Substitutions in a minibinder against a YlbF family regulator

The target is a YlbF family regulator from Clostridiaceae.

Target sequence: MNIYDKFNELAAELKIHPDVVAFREAALKIQADETKSKMLEDFRKIQIAAYTESMDTGKVTDETTEKMQNFASVIQTNPDINEYLQAEVRFSILFEDMMKIINDAVGVDVIGAGK

Starting binder sequence: SEEDAVEAVLQEIKEFLRRGGSLEDGERLARELRRYVRESDFSEEMRAYMHFFVFLFRMEVYRRQ

All structures and outcomes described here are computed predictions rather than laboratory measurements.

1. The first mutant combines L56A and R64Y in binder helix 3, where Leu56 rests against target Tyr51 and Arg64 grazes target Asp109. It is predicted to bind far more weakly than the starting design, which remains the current lead. No reliable complex emerges. Alanine may leave Tyr51 poorly covered, but the two effects cannot be separated.

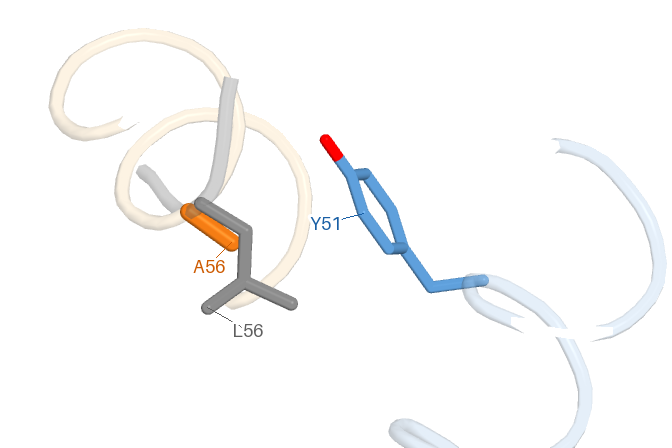
L56A overlaid on the earlier pose beside target Tyr51, with the old side chain gray, the new one orange and target residues blue. Each close-up shows one of several predicted models, with close polar atoms joined by dashes; some don't hold up in repeat predictions, and the text doesn't count them.

2. E7Q changes a helix 1 glutamate that hydrogen-bonds to the backbone of target Val60, while F53L replaces a helix 3 ring lying against target Gln47, Ala50 and Tyr51. The predicted loss is large. The binder has no dependable placement, perhaps because leucine cannot reproduce the ring's broad contact, although E7Q may contribute.

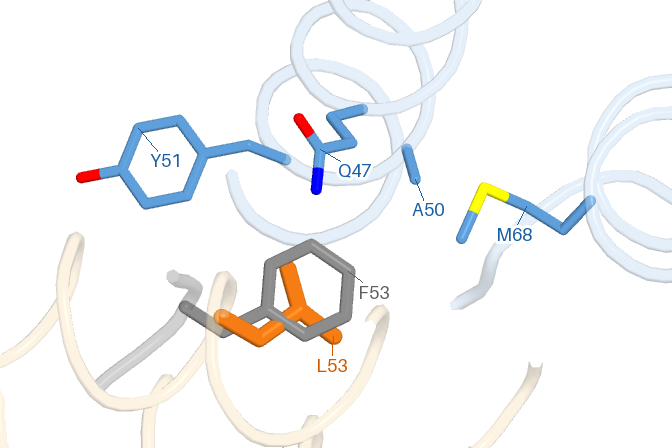
F53L with target Gln47, Ala50, Tyr51 and Met68.

3. E44A and Y62V lie at opposite ends of helix 3. Glu44 only brushes target Asn82 and Gln86, whereas Tyr62 sits against target Met99, Lys100 and Asn103. Predicted binding is much weaker. The arrangement becomes uncertain, and the tyrosine's fuller contact makes its removal the likelier cause.

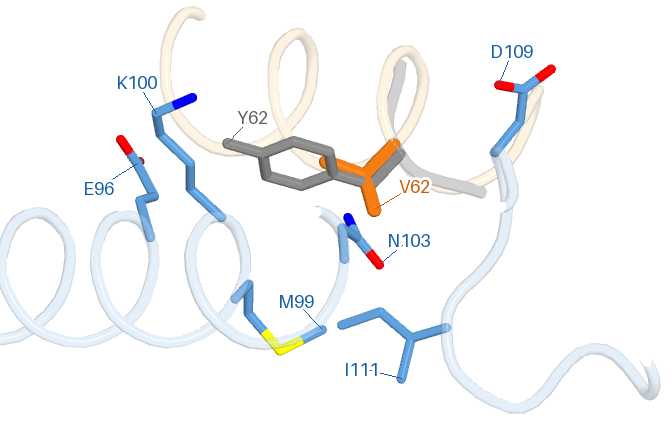
Y62V overlaid on the earlier pose near target Met99, Lys100 and Asn103.

4. L10R alters a helix 1 leucine touching target Tyr51 and Ser54, and R63L a helix 3 arginine that skims target Asp109. This mutant is predicted to bind far more weakly. It cannot be placed reliably; burying a charge at position 10 is one plausible reason.

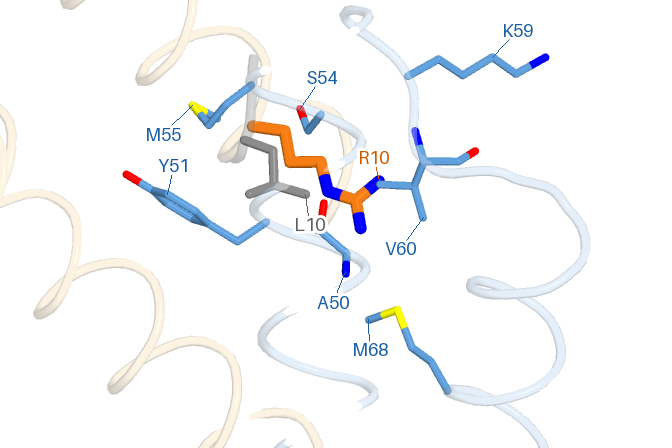
L10R overlaid on the earlier pose near target Tyr51, Ser54 and Met55.

5. E60K reverses the charge of a helix 3 residue with no persistent target contact. A large predicted loss follows, with no trustworthy complex. The contacts do not explain it.

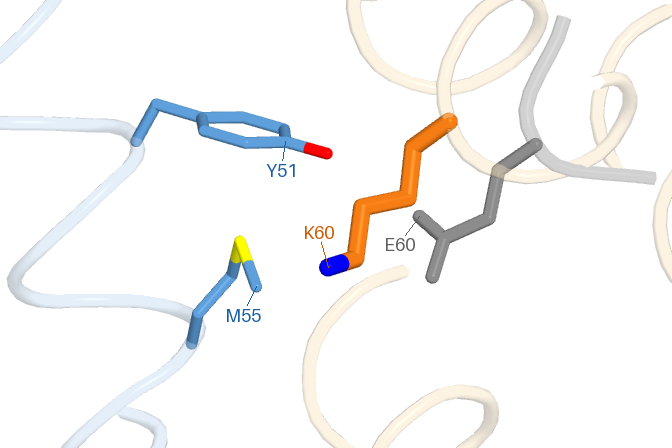
E60K with target Tyr51 and Met55.

6. Y49T shrinks a helix 3 residue lying against target Phe43, Ile46, Gln47 and Met68. The mutant is predicted to bind more tightly and becomes the current lead. Thr49 touches Gln47 and hydrogen-bonds to it, while binder Val6 and Ala48 lose contact with target Met68 and Phe43, respectively. A compact hydroxyl-bearing side chain apparently suits the glutamine's amide better than a bulky ring.

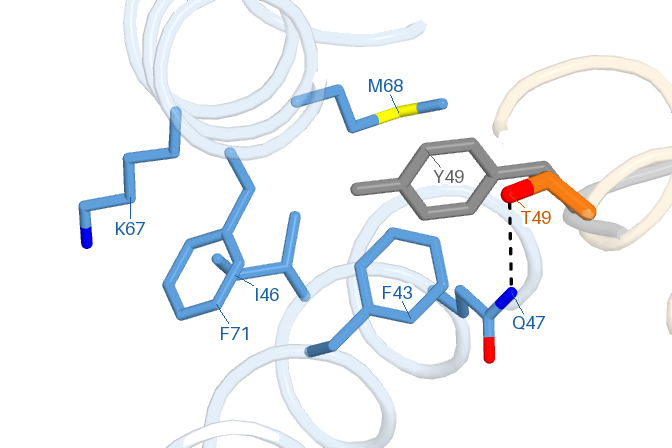
Y49T among target Phe43, Ile46, Gln47 and Met68.

7. E27F replaces a helix 2 glutamate that forms a salt bridge with target Lys100. Predicted binding is weaker than for the current lead. Phe27 finds no stable partner, and binder Glu3 loses its hydrogen bond to target Gln69. The missing charge pair probably contributes.

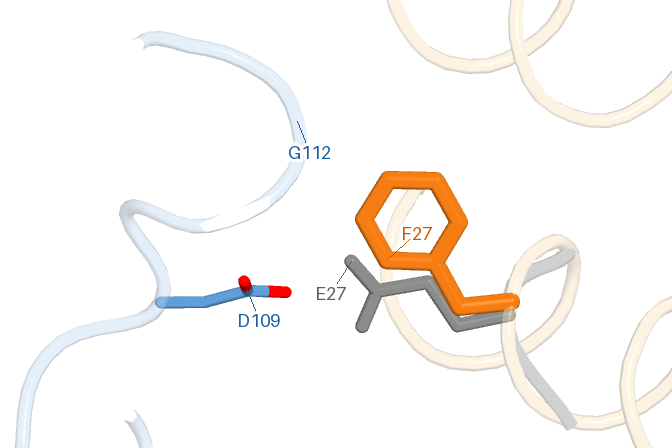
E27F near target Asp109 and Gly112, with the old binder overlaid on the new pose.

8. E27R gives the same partner of target Lys100 a positive charge. The result is a predicted loss. Arg27 pairs with target Asp109 instead, while binder Phe55 loses contact with target Ser92 and Glu96. The new salt bridge seems not to compensate for the original interactions.

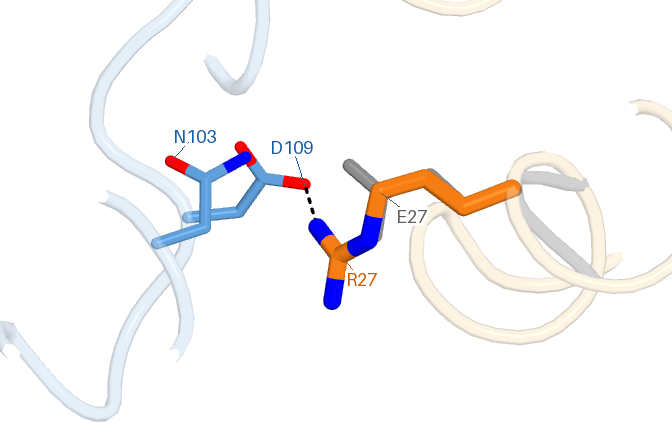
E27R near target Asn103 and Asp109, with the old binder overlaid on the new pose.

9. R58N removes a helix 3 arginine that lies against target Glu96 and forms a salt bridge with it. Predicted binding is far weaker. No reliable placement is found, probably because short, neutral asparagine supplies neither the reach nor the charge that this acidic site favors.

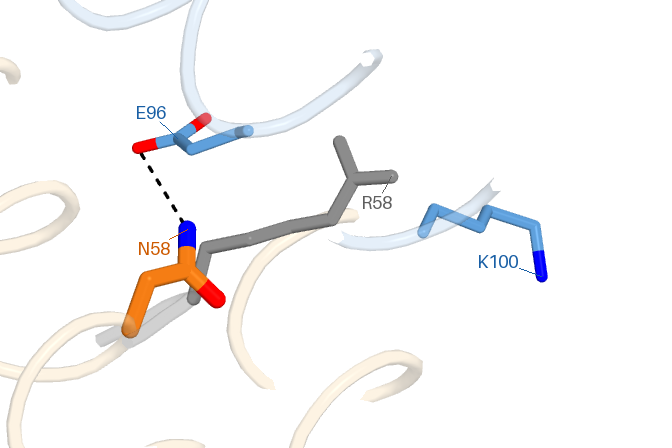
R58N with target Glu96 and Lys100.

10. E3V changes a helix 1 residue that touches target Thr65 and hydrogen-bonds to Gln69, and A48I enlarges a helix 3 residue beside target Leu85. The pair gives a predicted gain, and both join Y49T in the current lead. Val3 makes no lasting contact, whereas Ile48 reaches target Val89 as well as Leu85. Helix 1 loses contact with target Tyr51 and Ser54, but its Leu17 meets target Met55. Better hydrophobic filling by Ile48 is plausible, though neither substitution is tested alone.

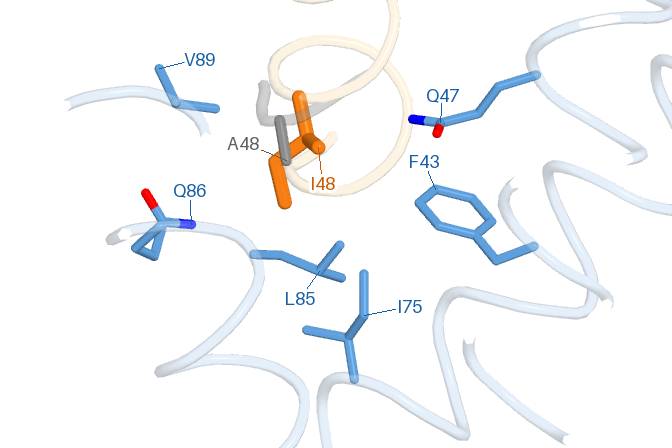
A48I with target Phe43, Leu85 and Val89 among its neighbors.

11. K14R alters a helix 1 lysine lying against target Met55 and Gly58, and V54I a helix 3 valine that grazes target Glu96. Predicted binding is stronger, and both are carried into the current lead. Arg14 keeps those contacts, adds target Thr57 and hydrogen-bonds to the backbones of Met55 and Asp56; Ile54 remains marginal. Arginine's multiple donors suit backbone carbonyls at a helix end, which may explain the gain, although V54I could share in it.

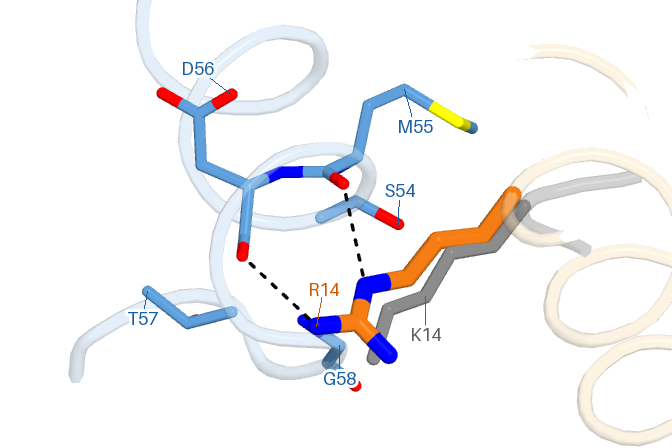
K14R beside target Met55, Asp56, Thr57 and Gly58.

12. E27F and Y62R replace the binder's salt-bridge partner for target Lys100 and its ring against target Met99, Lys100 and Asn103. The predicted loss is large. The binder shifts, both new side chains make only glancing contact, and binder Arg31 approaches the like-charged Lys100. Removing two neighboring supports probably loosens this end of the interface.

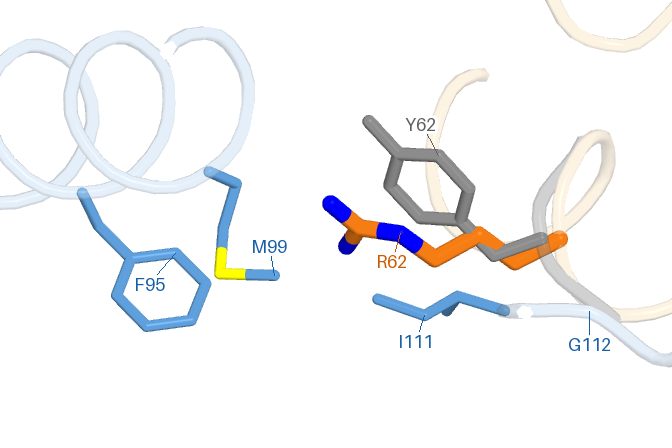
Y62R near target Phe95, Met99 and Gly112, with the old binder overlaid on the new pose.

13. V6M and R18K change helix 1 residues without sustained target contact. The mutant is predicted to bind more weakly. Neither new residue engages the target, but binder Arg14 trades its hydrogen bonds to target Met55 and Asp56 for one to the Ser54 backbone, suggesting an indirect effect.

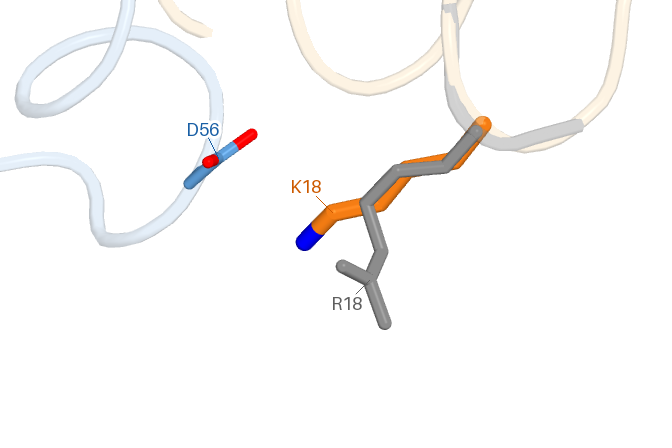
R18K near target Asp56.

14. E27F, at the glutamate paired with target Lys100, is combined with R28E, at a helix 2 neighbor with no regular target contact. Predicted binding is weaker. Phe27 now lies against target Lys100 and Asn103, while binder Arg14 loses its hydrogen bond to target Asp56. Ring contact seems a poor exchange for the salt bridge, though the role of R28E is unresolved.

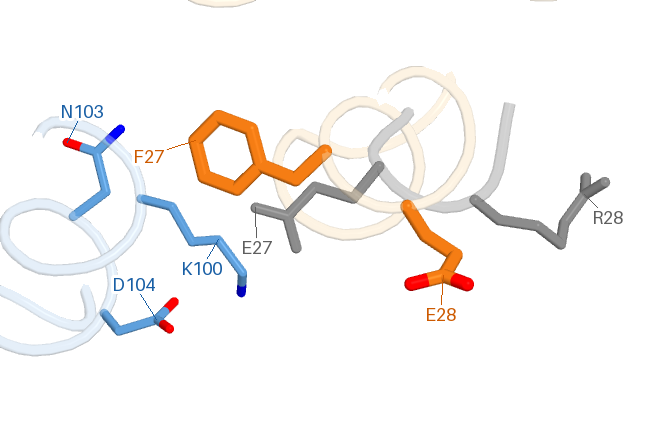
E27F and R28E with target Lys100, Asn103 and Asp104.

15. L23T alters a helix 2 leucine that brushes target Asn103 and Asp104, and R64L removes a helix 3 charge near the similarly charged target Lys115. A large predicted loss results. Neither replacement holds a target contact, the binder moves, and its Glu27 loses the salt bridge to target Lys100. Leu23 might help position helix 2, but the contacts leave the cause unclear.

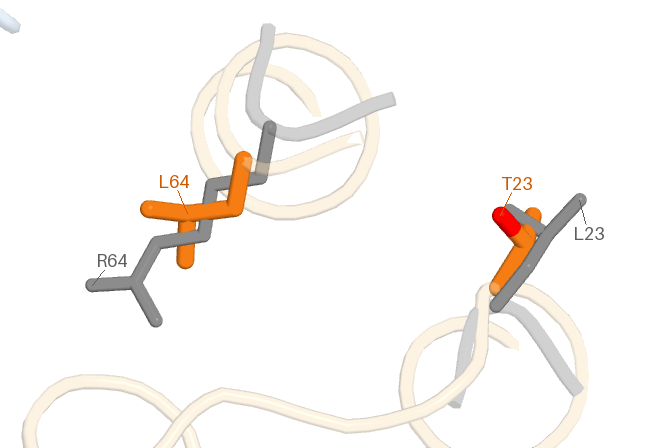
R64L and L23T, with the old binder overlaid on the new pose and no target residue close enough to draw.

16. E27F and F53L replace the glutamate paired with target Lys100 and the ring against target Ala50 and Tyr51. The mutant is predicted to bind much more weakly. No dependable complex is obtained. E27F alone cost less in an earlier background, so this result and mutant 2 suggest that Phe53 matters.

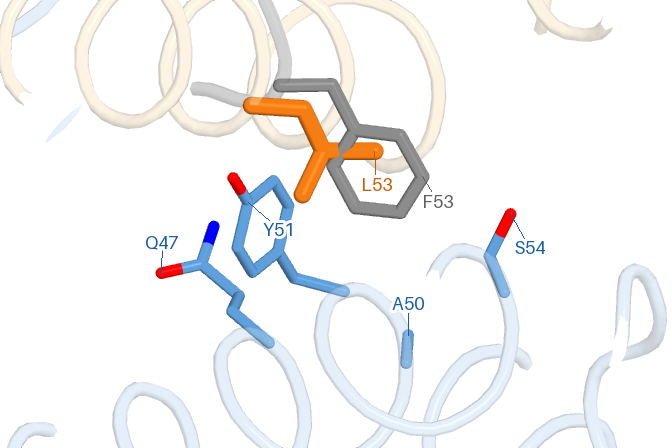
F53L with target Gln47, Ala50, Tyr51 and Ser54.

17. Y62R alone replaces the tyrosine against target Met99, Lys100 and Asn103. Predicted binding is far weaker. Arg62 merely skims target Phe95, Met99 and Asn103, and the distant binder Arg14 loses its hydrogen bonds to target Met55 and Asp56. This substitution thus suffices for a large loss, probably because a flexible, charged chain cannot cover Met99 as the ring does.

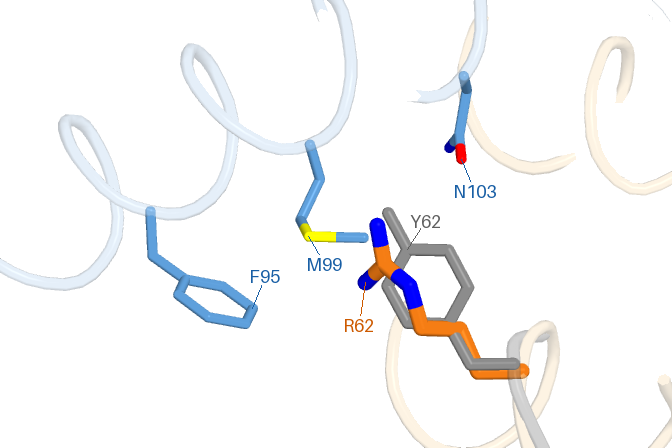
Y62R near target Phe95, Met99 and Asn103, with the old binder overlaid on the new pose.

18. F52D and R63H lie in helix 3, where Phe52 nestles against target Arg44, Gln47 and Ile48 and Arg63 just reaches target Lys115. The predicted loss is large. The binder's placement is uncertain. Despite the nearby Arg44, aspartate probably sacrifices nonpolar contact and is costly to bury, although R63H may contribute.

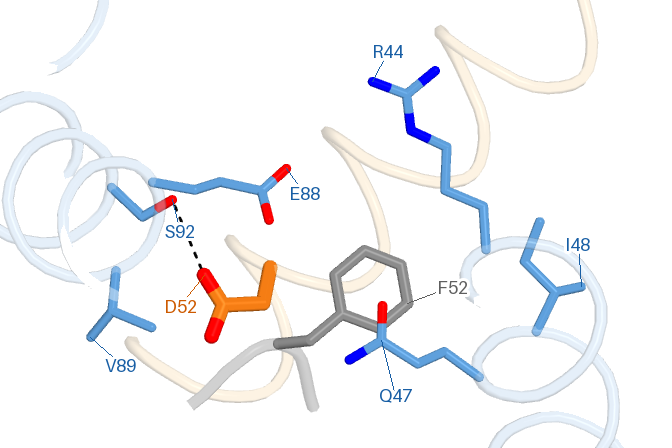
F52D with target Arg44, Gln47 and Ile48 among its neighbors.

The best design overall is mutant 11, which carries E3V, K14R, A48I, Y49T and V54I and is predicted to bind far more tightly than the starting design.

Final binder sequence: SEVDAVEAVLQEIREFLRRGGSLEDGERLARELRRYVRESDFSEEMRITMHFFIFLFRMEVYRRQ

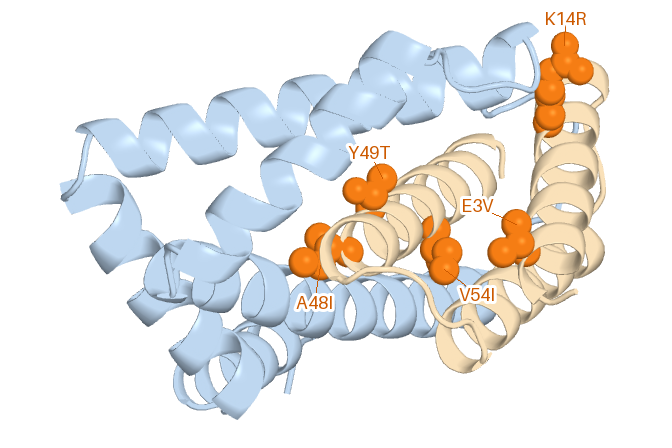
The final complex, with the target pale blue, the binder pale orange and side chains that differ from the start as orange spheres.

The predictions favor an interface carried by binder helix 3, with aromatic residues at 52 and 53 against the target stretch from Arg44 to Tyr51, and at 62 against target Met99. Binder Leu56 covers target Tyr51, while the unvaried Phe55 and Met59 meet target Phe95. The favored design also has threonine at 49 for target Gln47, isoleucine at 48 for target Leu85 and Val89, and arginine at 14 for the target backbone at Met55 and Asp56. The evidence for 14, 48, 52, 53 and 56 comes only from paired substitutions.

Complementary charges are also favored: binder Glu27 opposite target Lys100, and binder Arg58 opposite target Glu96 and Asp97. The predictions argue against breaking these pairs, shrinking or charging the retained hydrophobic contacts, or assuming that a binder residue without steady target contact, such as Glu60, can be changed freely.